# Designing an antibody Fv against a Desulfovibrio DsrE family protein: a residue-by-residue account

## The target and the starting pose

The target is a DsrE family protein from Desulfovibrio, and the binder is an antibody Fv, a paired VH and VL. Everything reported here about structure or binding came out of a model; none of it was measured in a laboratory.

Target sequence: MADALCLHIDANDPARLRLALKNARNYLTVVGEAPVTLLANGPAVNLFTAPNPELEAMAAELTGKGVRIELCQFALNEHKITPEQLWSCCTVVPAGMGALVEMQRKGYAYVKP

Starting design, heavy then light chain: VH: QVQLVQSGAEVKKPGSSVKVSCKASGGSISYSTVSWVRQAPGQGLEWMGWIISVYGITNYAQKFQGRVIITADESSNTAYMELNSLKSEDTAVYYCAKTIDIDPYSYFREDDFIFGIWGQGTMVTVSS VL: DIVLTQTPLSLPVSLGDQASISCRSSQSLSNPIRRKLFHWYLQKPGQSPKLLIYKASNRLSGVPDRFSGSGSGTDFTLKISRVEAEDLGVYFCSQIDLNFLFTFGAGTKLELK

This is the structural model for those sequences.
Amino acid sequence: MADALCLHIDANDPARLRLALKNARNYLTVVGEAPVTLLANGPAVNLFTAPNPELEAMAAELTGKGVRIELCQFALNEHKITPEQLWSCCTVVPAGMGALVEMQRKGYAYVKP
Amino acid sequence: QVQLVQSGAEVKKPGSSVKVSCKASGGSISYSTVSWVRQAPGQGLEWMGWIISVYGITNYAQKFQGRVIITADESSNTAYMELNSLKSEDTAVYYCAKTIDIDPYSYFREDDFIFGIWGQGTMVTVSS
Amino acid sequence: DIVLTQTPLSLPVSLGDQASISCRSSQSLSNPIRRKLFHWYLQKPGQSPKLLIYKASNRLSGVPDRFSGSGSGTDFTLKISRVEAEDLGVYFCSQIDLNFLFTFGAGTKLELK
Repeated sequence: MADALCLHIDANDPARLRLALKNARNYLTVVGEAPVTLLANGPAVNLFTAPNPELEAMAAELTGKGVRIELCQFALNEHKITPEQLWSCCTVVPAGMGALVEMQRKGYAYVKP
Repeated sequence: QVQLVQSGAEVKKPGSSVKVSCKASGGSISYSTVSWVRQAPGQGLEWMGWIISVYGITNYAQKFQGRVIITADESSNTAYMELNSLKSEDTAVYYCAKTIDIDPYSYFREDDFIFGIWGQGTMVTVSS
Repeated sequence: DIVLTQTPLSLPVSLGDQASISCRSSQSLSNPIRRKLFHWYLQKPGQSPKLLIYKASNRLSGVPDRFSGSGSGTDFTLKISRVEAEDLGVYFCSQIDLNFLFTFGAGTKLELK
């Protein structure tokens, strides 16, 4: 299995999310199979509550290939978002920065598009 | 190989507090999660809360919110659970439990919270 | 809050019998990753709980292969192909929810007839 990849976004900007999803797709196209996580914290968590057929379809495609889309619980609480409001492909971590540090300890490459 | 050893049994009066310790040996608690679970006599298991030790991030069951404080001391490799305003209904065995490290790609995901290492339990009796 | 309903609450057996214990979650977990939030424990008399099955179907190292877990969605099953004396005790299912809150089932007591 190829090296694990962490993609990190924190801005409420659909263009950043689109780029991160394209990065994940391109990486998997090149390497075939690898642990890939897209982690969103800060204002970026809002992106996953709004209908966006293009980005939802891209996210569903990638999570179907094993990509994890993880949202920071602290950020969700700060923005008054419950986990039930998220796109169905999303999961949550208790603290985004703790997850980011742990991924680096586990040898994930870190990329912030 | 990792073991959790808890402090000894306690007898408390209603309205008082108890602080139970949970010391790890054979491994660090720093980057693991420690839960506290209690069991009243003849009853099932009741989750109270957990802590991610190194970050001090806690989550408490709603029933215990405001009465329970879970902490960790990394220098002594020990987690603590303090329960305040004790009532007779708090009479129970209190267990600590620690996550196991099965997945090399884990990072506190929802499915990384697997509590496979348990302490021996601490009996707390609350009586007047 | 998730409610885990175990059936039966008491299961009398003879040694060598097949045993089957069910656990039903009050919430459907459609995301494939979230279906892996389900675990089984055994508590023998006078002992701490012991993890047997994690993520619905994975035996912990050292657990005999007569134990098997299965299920998805809301319905999960623990089977013991041939009950032995050391298998007697109370079996608990557990699940973590989307807000990182844990719930245990009420328990199923496996006991001799």

H: and L: mark the binder's heavy and light chains, and residues without a prefix belong to the target. Numbering is sequential along each chain, not an antibody scheme.

In the starting pose, CDR-H3 did much of the work. H:Y107 lay among T37, E70, V93 and M103 and hydrogen-bonded to T37 and E70. H:Y105 packed against A4, P35 and Y108, and H:D111 formed a salt bridge with R68. H:W50 and H:I52 from CDR-H2 covered P94, while the light chain reached P83, S88 and the strand residues T91 to V93. The surface was mixed: greasy around P94 and the strand, charged at R68, E70, E102, R105 and K106.

## The strand edge: CDR-H3, CDR-L1 and CDR-L3

The first variant carried H:E110I, late in CDR-H3. It was a better predicted binder than the starting design, so this substitution was carried forward into the reference. The original glutamate had only grazed T91 and V92, whereas the isoleucine packed against T91. A likely reason is that a nonpolar side chain suited this patch of strand better than a charged one making little contact.

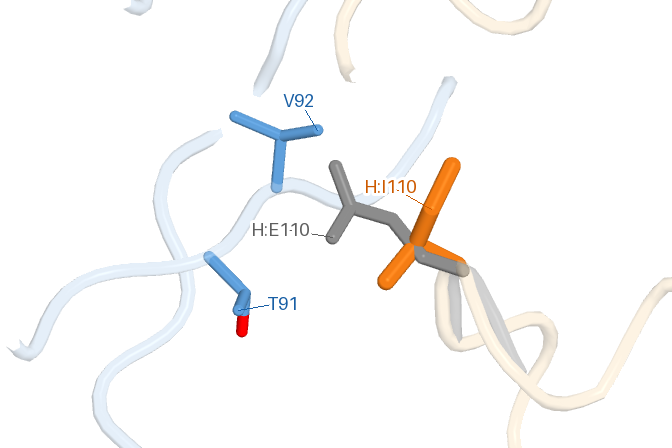
Close-up of H:E110I beside target residues T91 and V92, with the old side chain in gray, the new one in orange and the target in blue. These views use one predicted model apiece and draw its polar contacts as dashes; the description keeps to bonds found in a majority of the models.

Next came L:N31S, in CDR-L1. The prediction put it level with the reference, which stayed as it was. The asparagine side chain had hydrogen-bonded to the backbone of S88; the shorter serine only just reached that residue. This suggests the hydrogen bond was worth little by itself.

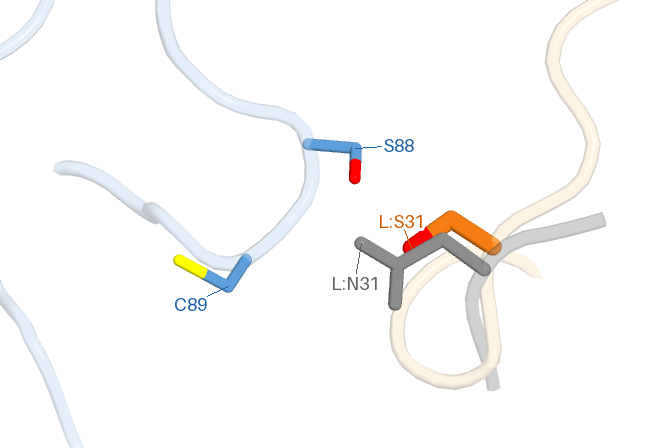
Close-up of L:N31S with target residues S88 and C89.

The following variant joined H:R109P/L:F100D, one substitution in CDR-H3 and one in CDR-L3. The modelled interface deteriorated greatly, and the reference was kept. H:R109 had packed on R68 despite their like charges, and L:F100 had packed on V92, V93 and P94. Neither replacement could be placed with confidence. A charged aspartate is a poor match for the nonpolar surface L:F100 had covered, but the pair was tested together, so the blame cannot be divided.

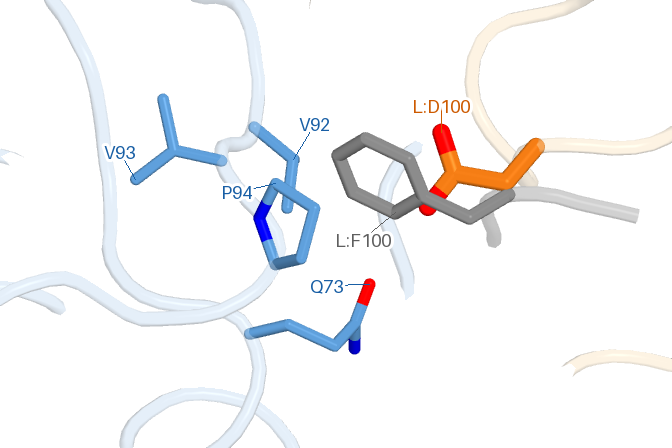
Close-up of L:F100D with target residues Q73, V92, V93 and P94.

## The CDR-H3 tip, CDR-H1 and the P94 patch

H:Y107D/H:F108Q changed two neighbors at the tip of CDR-H3. This variant fell far behind in the prediction and was dropped. H:Y107 had hydrogen-bonded to T37 and E70 and packed widely around them; H:D107 kept only a backbone hydrogen bond to R68. H:F108 had packed on E102, while H:Q108 made a backbone hydrogen bond to K106. The whole pose shifted, and H:Y105 lost its packing on A4 and its backbone bond to Y108. A small, negative aspartate probably could not stand in for a large aromatic ring, least of all near E70, though the share of each substitution is unknown.

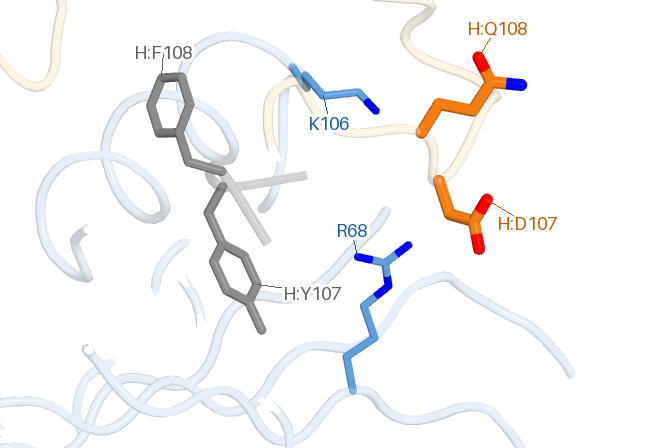
Close-up of H:Y107D and H:F108Q with target residues R68 and K106, the old binder laid onto the new pose.

H:Y31R/L:F100L paired a change in CDR-H1 with one in CDR-L3. It was a better predicted binder than the reference, and both substitutions were carried forward alongside H:E110I. H:Y31 had packed on R105; H:R31 still did, and added a salt bridge with E102 despite sitting near the like charge of R105. L:L100 kept contact with V92 and P94, gave up V93 and picked up Q73. H:Y55 also gained a hydrogen bond to E102, and H:F108 now packed on P94. Opposite charges at H:R31 and E102 offer a plausible reason, but this variant alone could not separate the two substitutions.

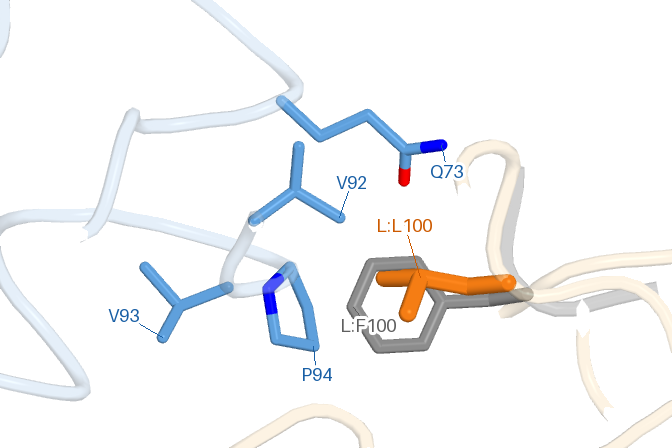
Close-up of L:F100L with target residues Q73, V92, V93 and P94.

## Around R68 and K106

The next variant, H:D111T/L:I33L, touched the end of CDR-H3 and CDR-L1. It was a poorer predicted binder, and the reference did not change. H:D111 had held R68 through a salt bridge; H:T111 replaced that with a hydrogen bond and packed on V93. L:L33 kept the contact with T91 and added R68. Elsewhere, H:F108 lost P94 and L:N31 lost its hydrogen bond to the backbone of S88. Losing a negative charge opposite R68 fits the result, although the leucine may have contributed.

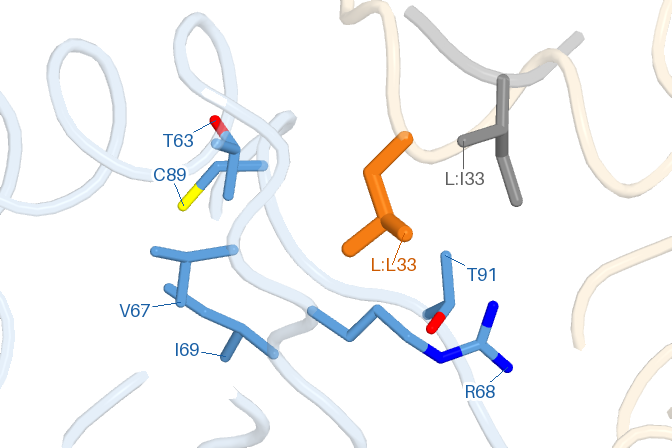
Close-up of L:I33L with target residues T63, V67, R68, I69, C89 and T91.

H:S106R/H:F108L returned to the CDR-H3 tip. The modelled interface was far worse, so neither substitution was kept. H:S106 had bonded to K106 through both its backbone and its side chain; H:R106 retained only the backbone bond. H:L108 still packed on P94 but met E102 only through a backbone hydrogen bond. The pose moved, and H:R31 lost all its contacts with E102 and R105. New contacts, including a salt bridge from H:R109 to E70, did not make up for this. Placing a long, positive arginine beside K106 was probably unfavorable, but H:F108L was present too.

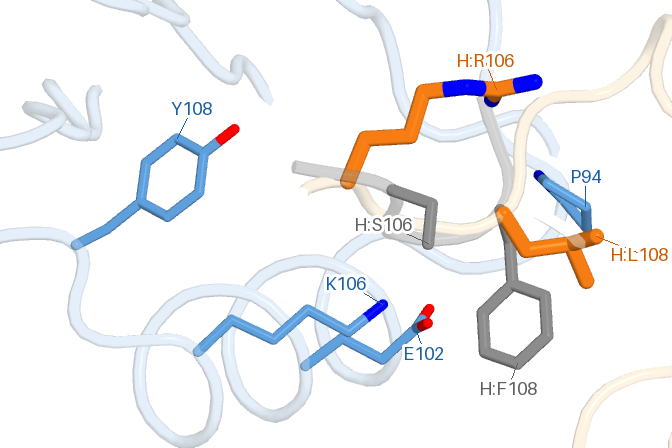
Close-up of H:S106R and H:F108L with target residues P94, E102, K106 and Y108.

H:S106E then changed that serine alone. It, too, landed far behind the reference, which stood. The backbone hydrogen bond to K106 survived, but the side-chain bond was gone, and the glutamate formed no salt bridge with K106 in its place. L:N31 also lost its bond to the backbone of C90. Opposite charge near K106 was evidently not enough; the glutamate's greater size may have been the difficulty.

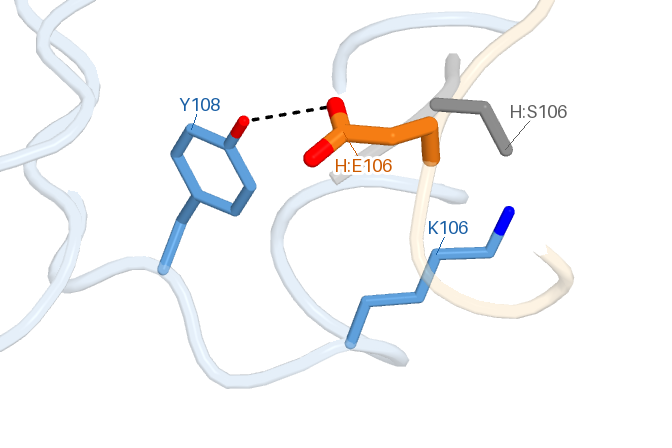
Close-up of H:S106E with target residues K106 and Y108.

## The CDR-H3 framework, from H:P104 to H:R109

H:P104G altered a residue that hardly met the target, grazing K106 both before and after. The variant was a poorer predicted binder and was not adopted. Its effects appeared at neighboring residues: H:Y105 lost A4, H:S106 lost its side-chain bond to K106, and H:Y107 lost its hydrogen bond to E70. A new salt bridge between H:D101 and K106 did not compensate. Glycine is much more flexible than proline, so a less settled loop is a reasonable inference.

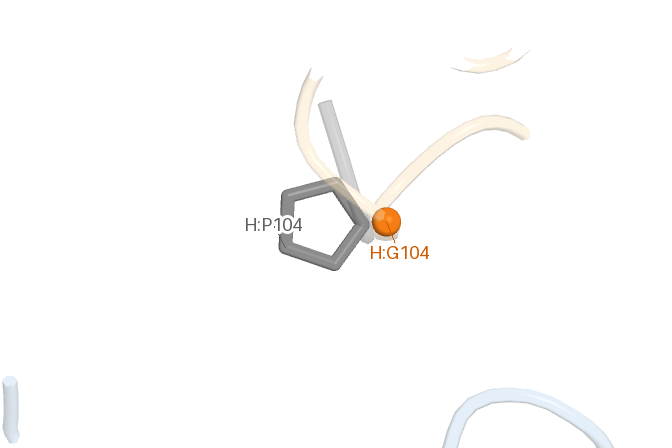
Close-up of H:P104G, where no target residue lies close enough to be drawn.

H:R109D tested this arginine position by itself. The prediction placed it far behind, and the reference was retained. On paper, a negative charge near R68 looks attractive, yet H:D109 held no lasting contact with the target. H:Y107 lost its packing on V93 and Y108, and H:S106 lost its side-chain bond to K106. The shorter aspartate probably could not replace the arginine's packing on R68.

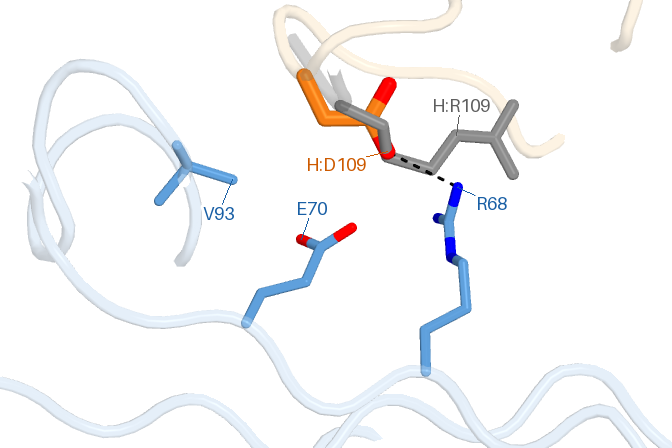
Close-up of H:R109D with target residues R68, E70 and V93.

H:Y105D/H:R109L altered two CDR-H3 residues at once. It came out far behind as a predicted binder, leaving the reference in place. H:Y105 had packed on A4, P35 and Y108; H:D105 kept only the backbone hydrogen bond to Y108. H:L109 held no steady contact, and H:Y107 lost T37 altogether. Replacing a broad aromatic ring with a small charged group fits the loss of packing, but the two effects cannot be separated.

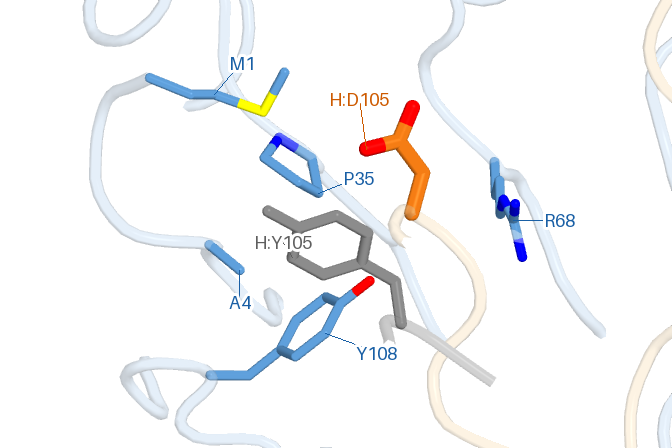
Close-up of H:Y105D with target residues M1, A4, P35, R68 and Y108.

## The light-chain rim and CDR-H2

L:N99Y changed CDR-L3 near P83. It ranked about even with the reference in the prediction and was not carried forward. The backbone hydrogen bond to Q73 and the packing on P83 both persisted, and the tyrosine added packing and a hydrogen bond to E84. The contacts do not explain why these additions brought no predicted gain.

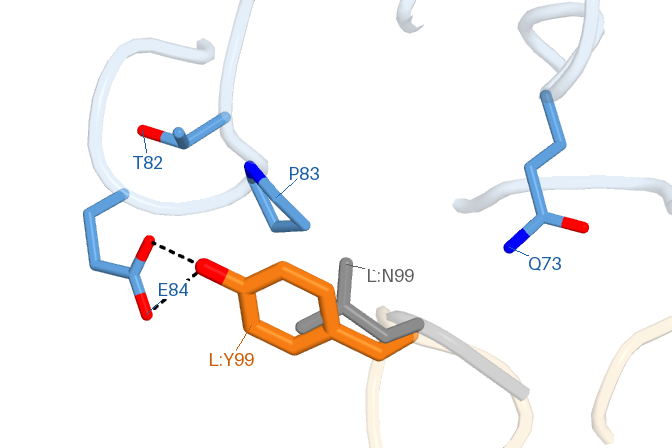
Close-up of L:N99Y with target residues Q73, T82, P83 and E84.

L:I33V trimmed a CDR-L1 side chain slightly. The predicted result was again a near tie, so the reference stood. Valine packed on T91 just as isoleucine had. L:P32 gained C89, while L:N31 lost its bond to the backbone of S88. Two similar nonpolar side chains appear interchangeable here.

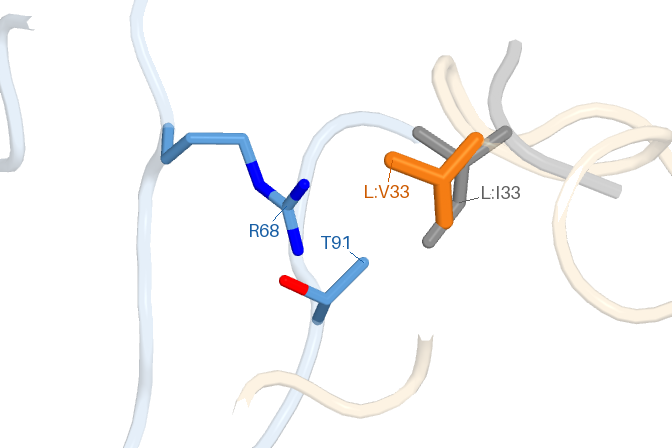
Close-up of L:I33V with target residues R68 and T91.

H:I57Y/H:S106A combined a CDR-H2 change with one in CDR-H3. The model saw no real difference from the reference, and neither substitution was adopted. H:I57 had only brushed P94 and A95; H:Y57 packed on F74 and A95. H:A106 kept the backbone bond to K106 but lost the side-chain bond. The small alanine seemed tolerable, unless the tyrosine was masking a cost.

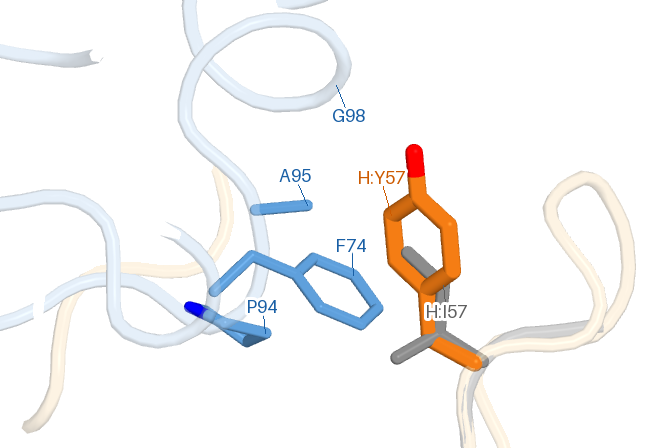
Close-up of H:I57Y with target residues F74, P94, A95 and G98.

L:L98Y placed an aromatic ring in CDR-L3. It matched the reference in the prediction without passing it, and was left out. Both side chains packed on P83, and the tyrosine also reached T91. That extra contact brought no clear predicted benefit, and the contacts do not say why.

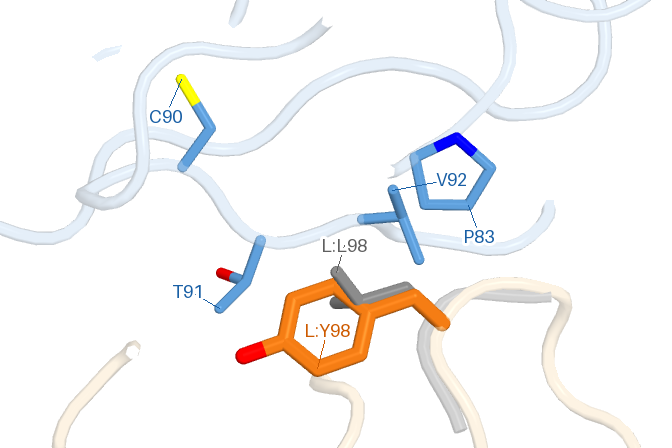
Close-up of L:L98Y with target residues P83, C90, T91 and V92.

## CDR-H1 facing E102

H:R31K swapped one positive side chain for another. The variant was a poorer predicted binder, and the arginine stayed. H:K31 still packed on R105, close to its like charge, but the salt bridge with E102 disappeared. H:Y55 also lost its hydrogen bond to E102, and H:F108 lost P94. Positive charge alone was apparently insufficient; arginine's larger, more extended charged group probably suited E102 better.

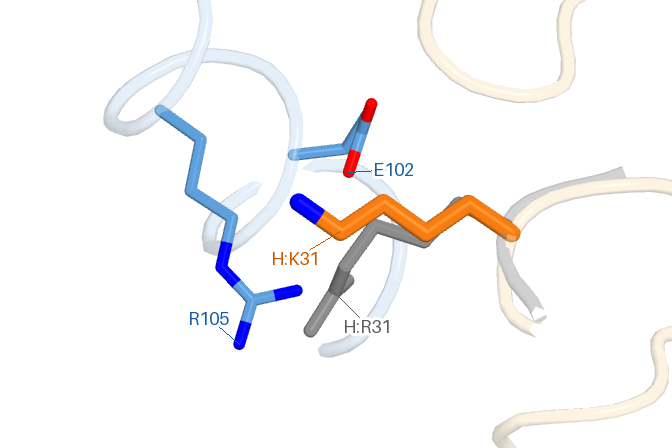
Close-up of H:R31K with target residues E102 and R105.

The best design overall was therefore the start plus H:E110I, H:Y31R and L:F100L, which ranked far ahead of the starting design in the prediction.

Final design, heavy then light chain: VH: QVQLVQSGAEVKKPGSSVKVSCKASGGSISRSTVSWVRQAPGQGLEWMGWIISVYGITNYAQKFQGRVIITADESSNTAYMELNSLKSEDTAVYYCAKTIDIDPYSYFRIDDFIFGIWGQGTMVTVSS VL: DIVLTQTPLSLPVSLGDQASISCRSSQSLSNPIRRKLFHWYLQKPGQSPKLLIYKASNRLSGVPDRFSGSGSGTDFTLKISRVEAEDLGVYFCSQIDLNLLFTFGAGTKLELK

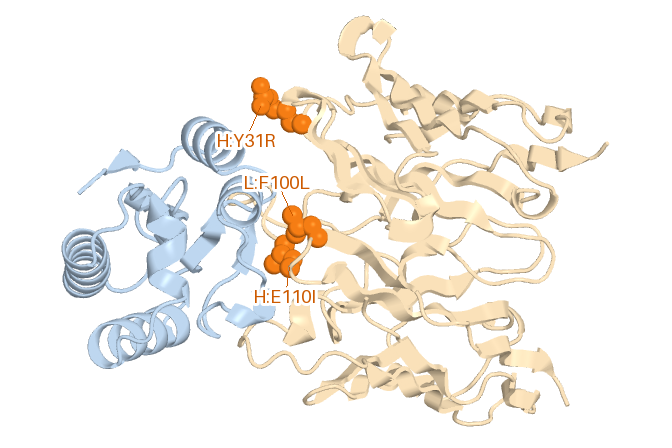
The whole final complex, with the target in pale blue, the binder in pale orange and the side chains that differ from the start as orange spheres.

## What this target wants from a binder

The predictions favored a CDR-H3 that stayed largely intact. Large aromatic residues at H:Y105 and H:Y107 filled the surface around P35, T37 and Y108, and aspartate at either position appeared only in variants that fared far worse, each time with a second substitution. H:F108 also looked worth keeping, though it was never tested alone. H:R109 was best left as arginine: aspartate failed by itself, and proline and leucine failed in company. H:P104 mattered despite barely meeting the target.

Near K106, the predictions favored a small residue at H:106. Serine worked and alanine seemed tolerable, whereas glutamate alone, and arginine in a pair, did badly. Opposite R68, an acid at H:111 looked preferable to threonine, with some doubt because L:I33L came along. Facing E102, arginine at H:31 was favored over lysine.

Along the strand and P94, nonpolar side chains were the safer choice: isoleucine at H:110, leucine at L:100, and isoleucine or valine at L:33. Aspartate at L:100 is best avoided, although it was tested only beside H:R109P. L:31, L:98 and L:99 tolerated the changes tried, so the predictions gave little reason to expect much from them.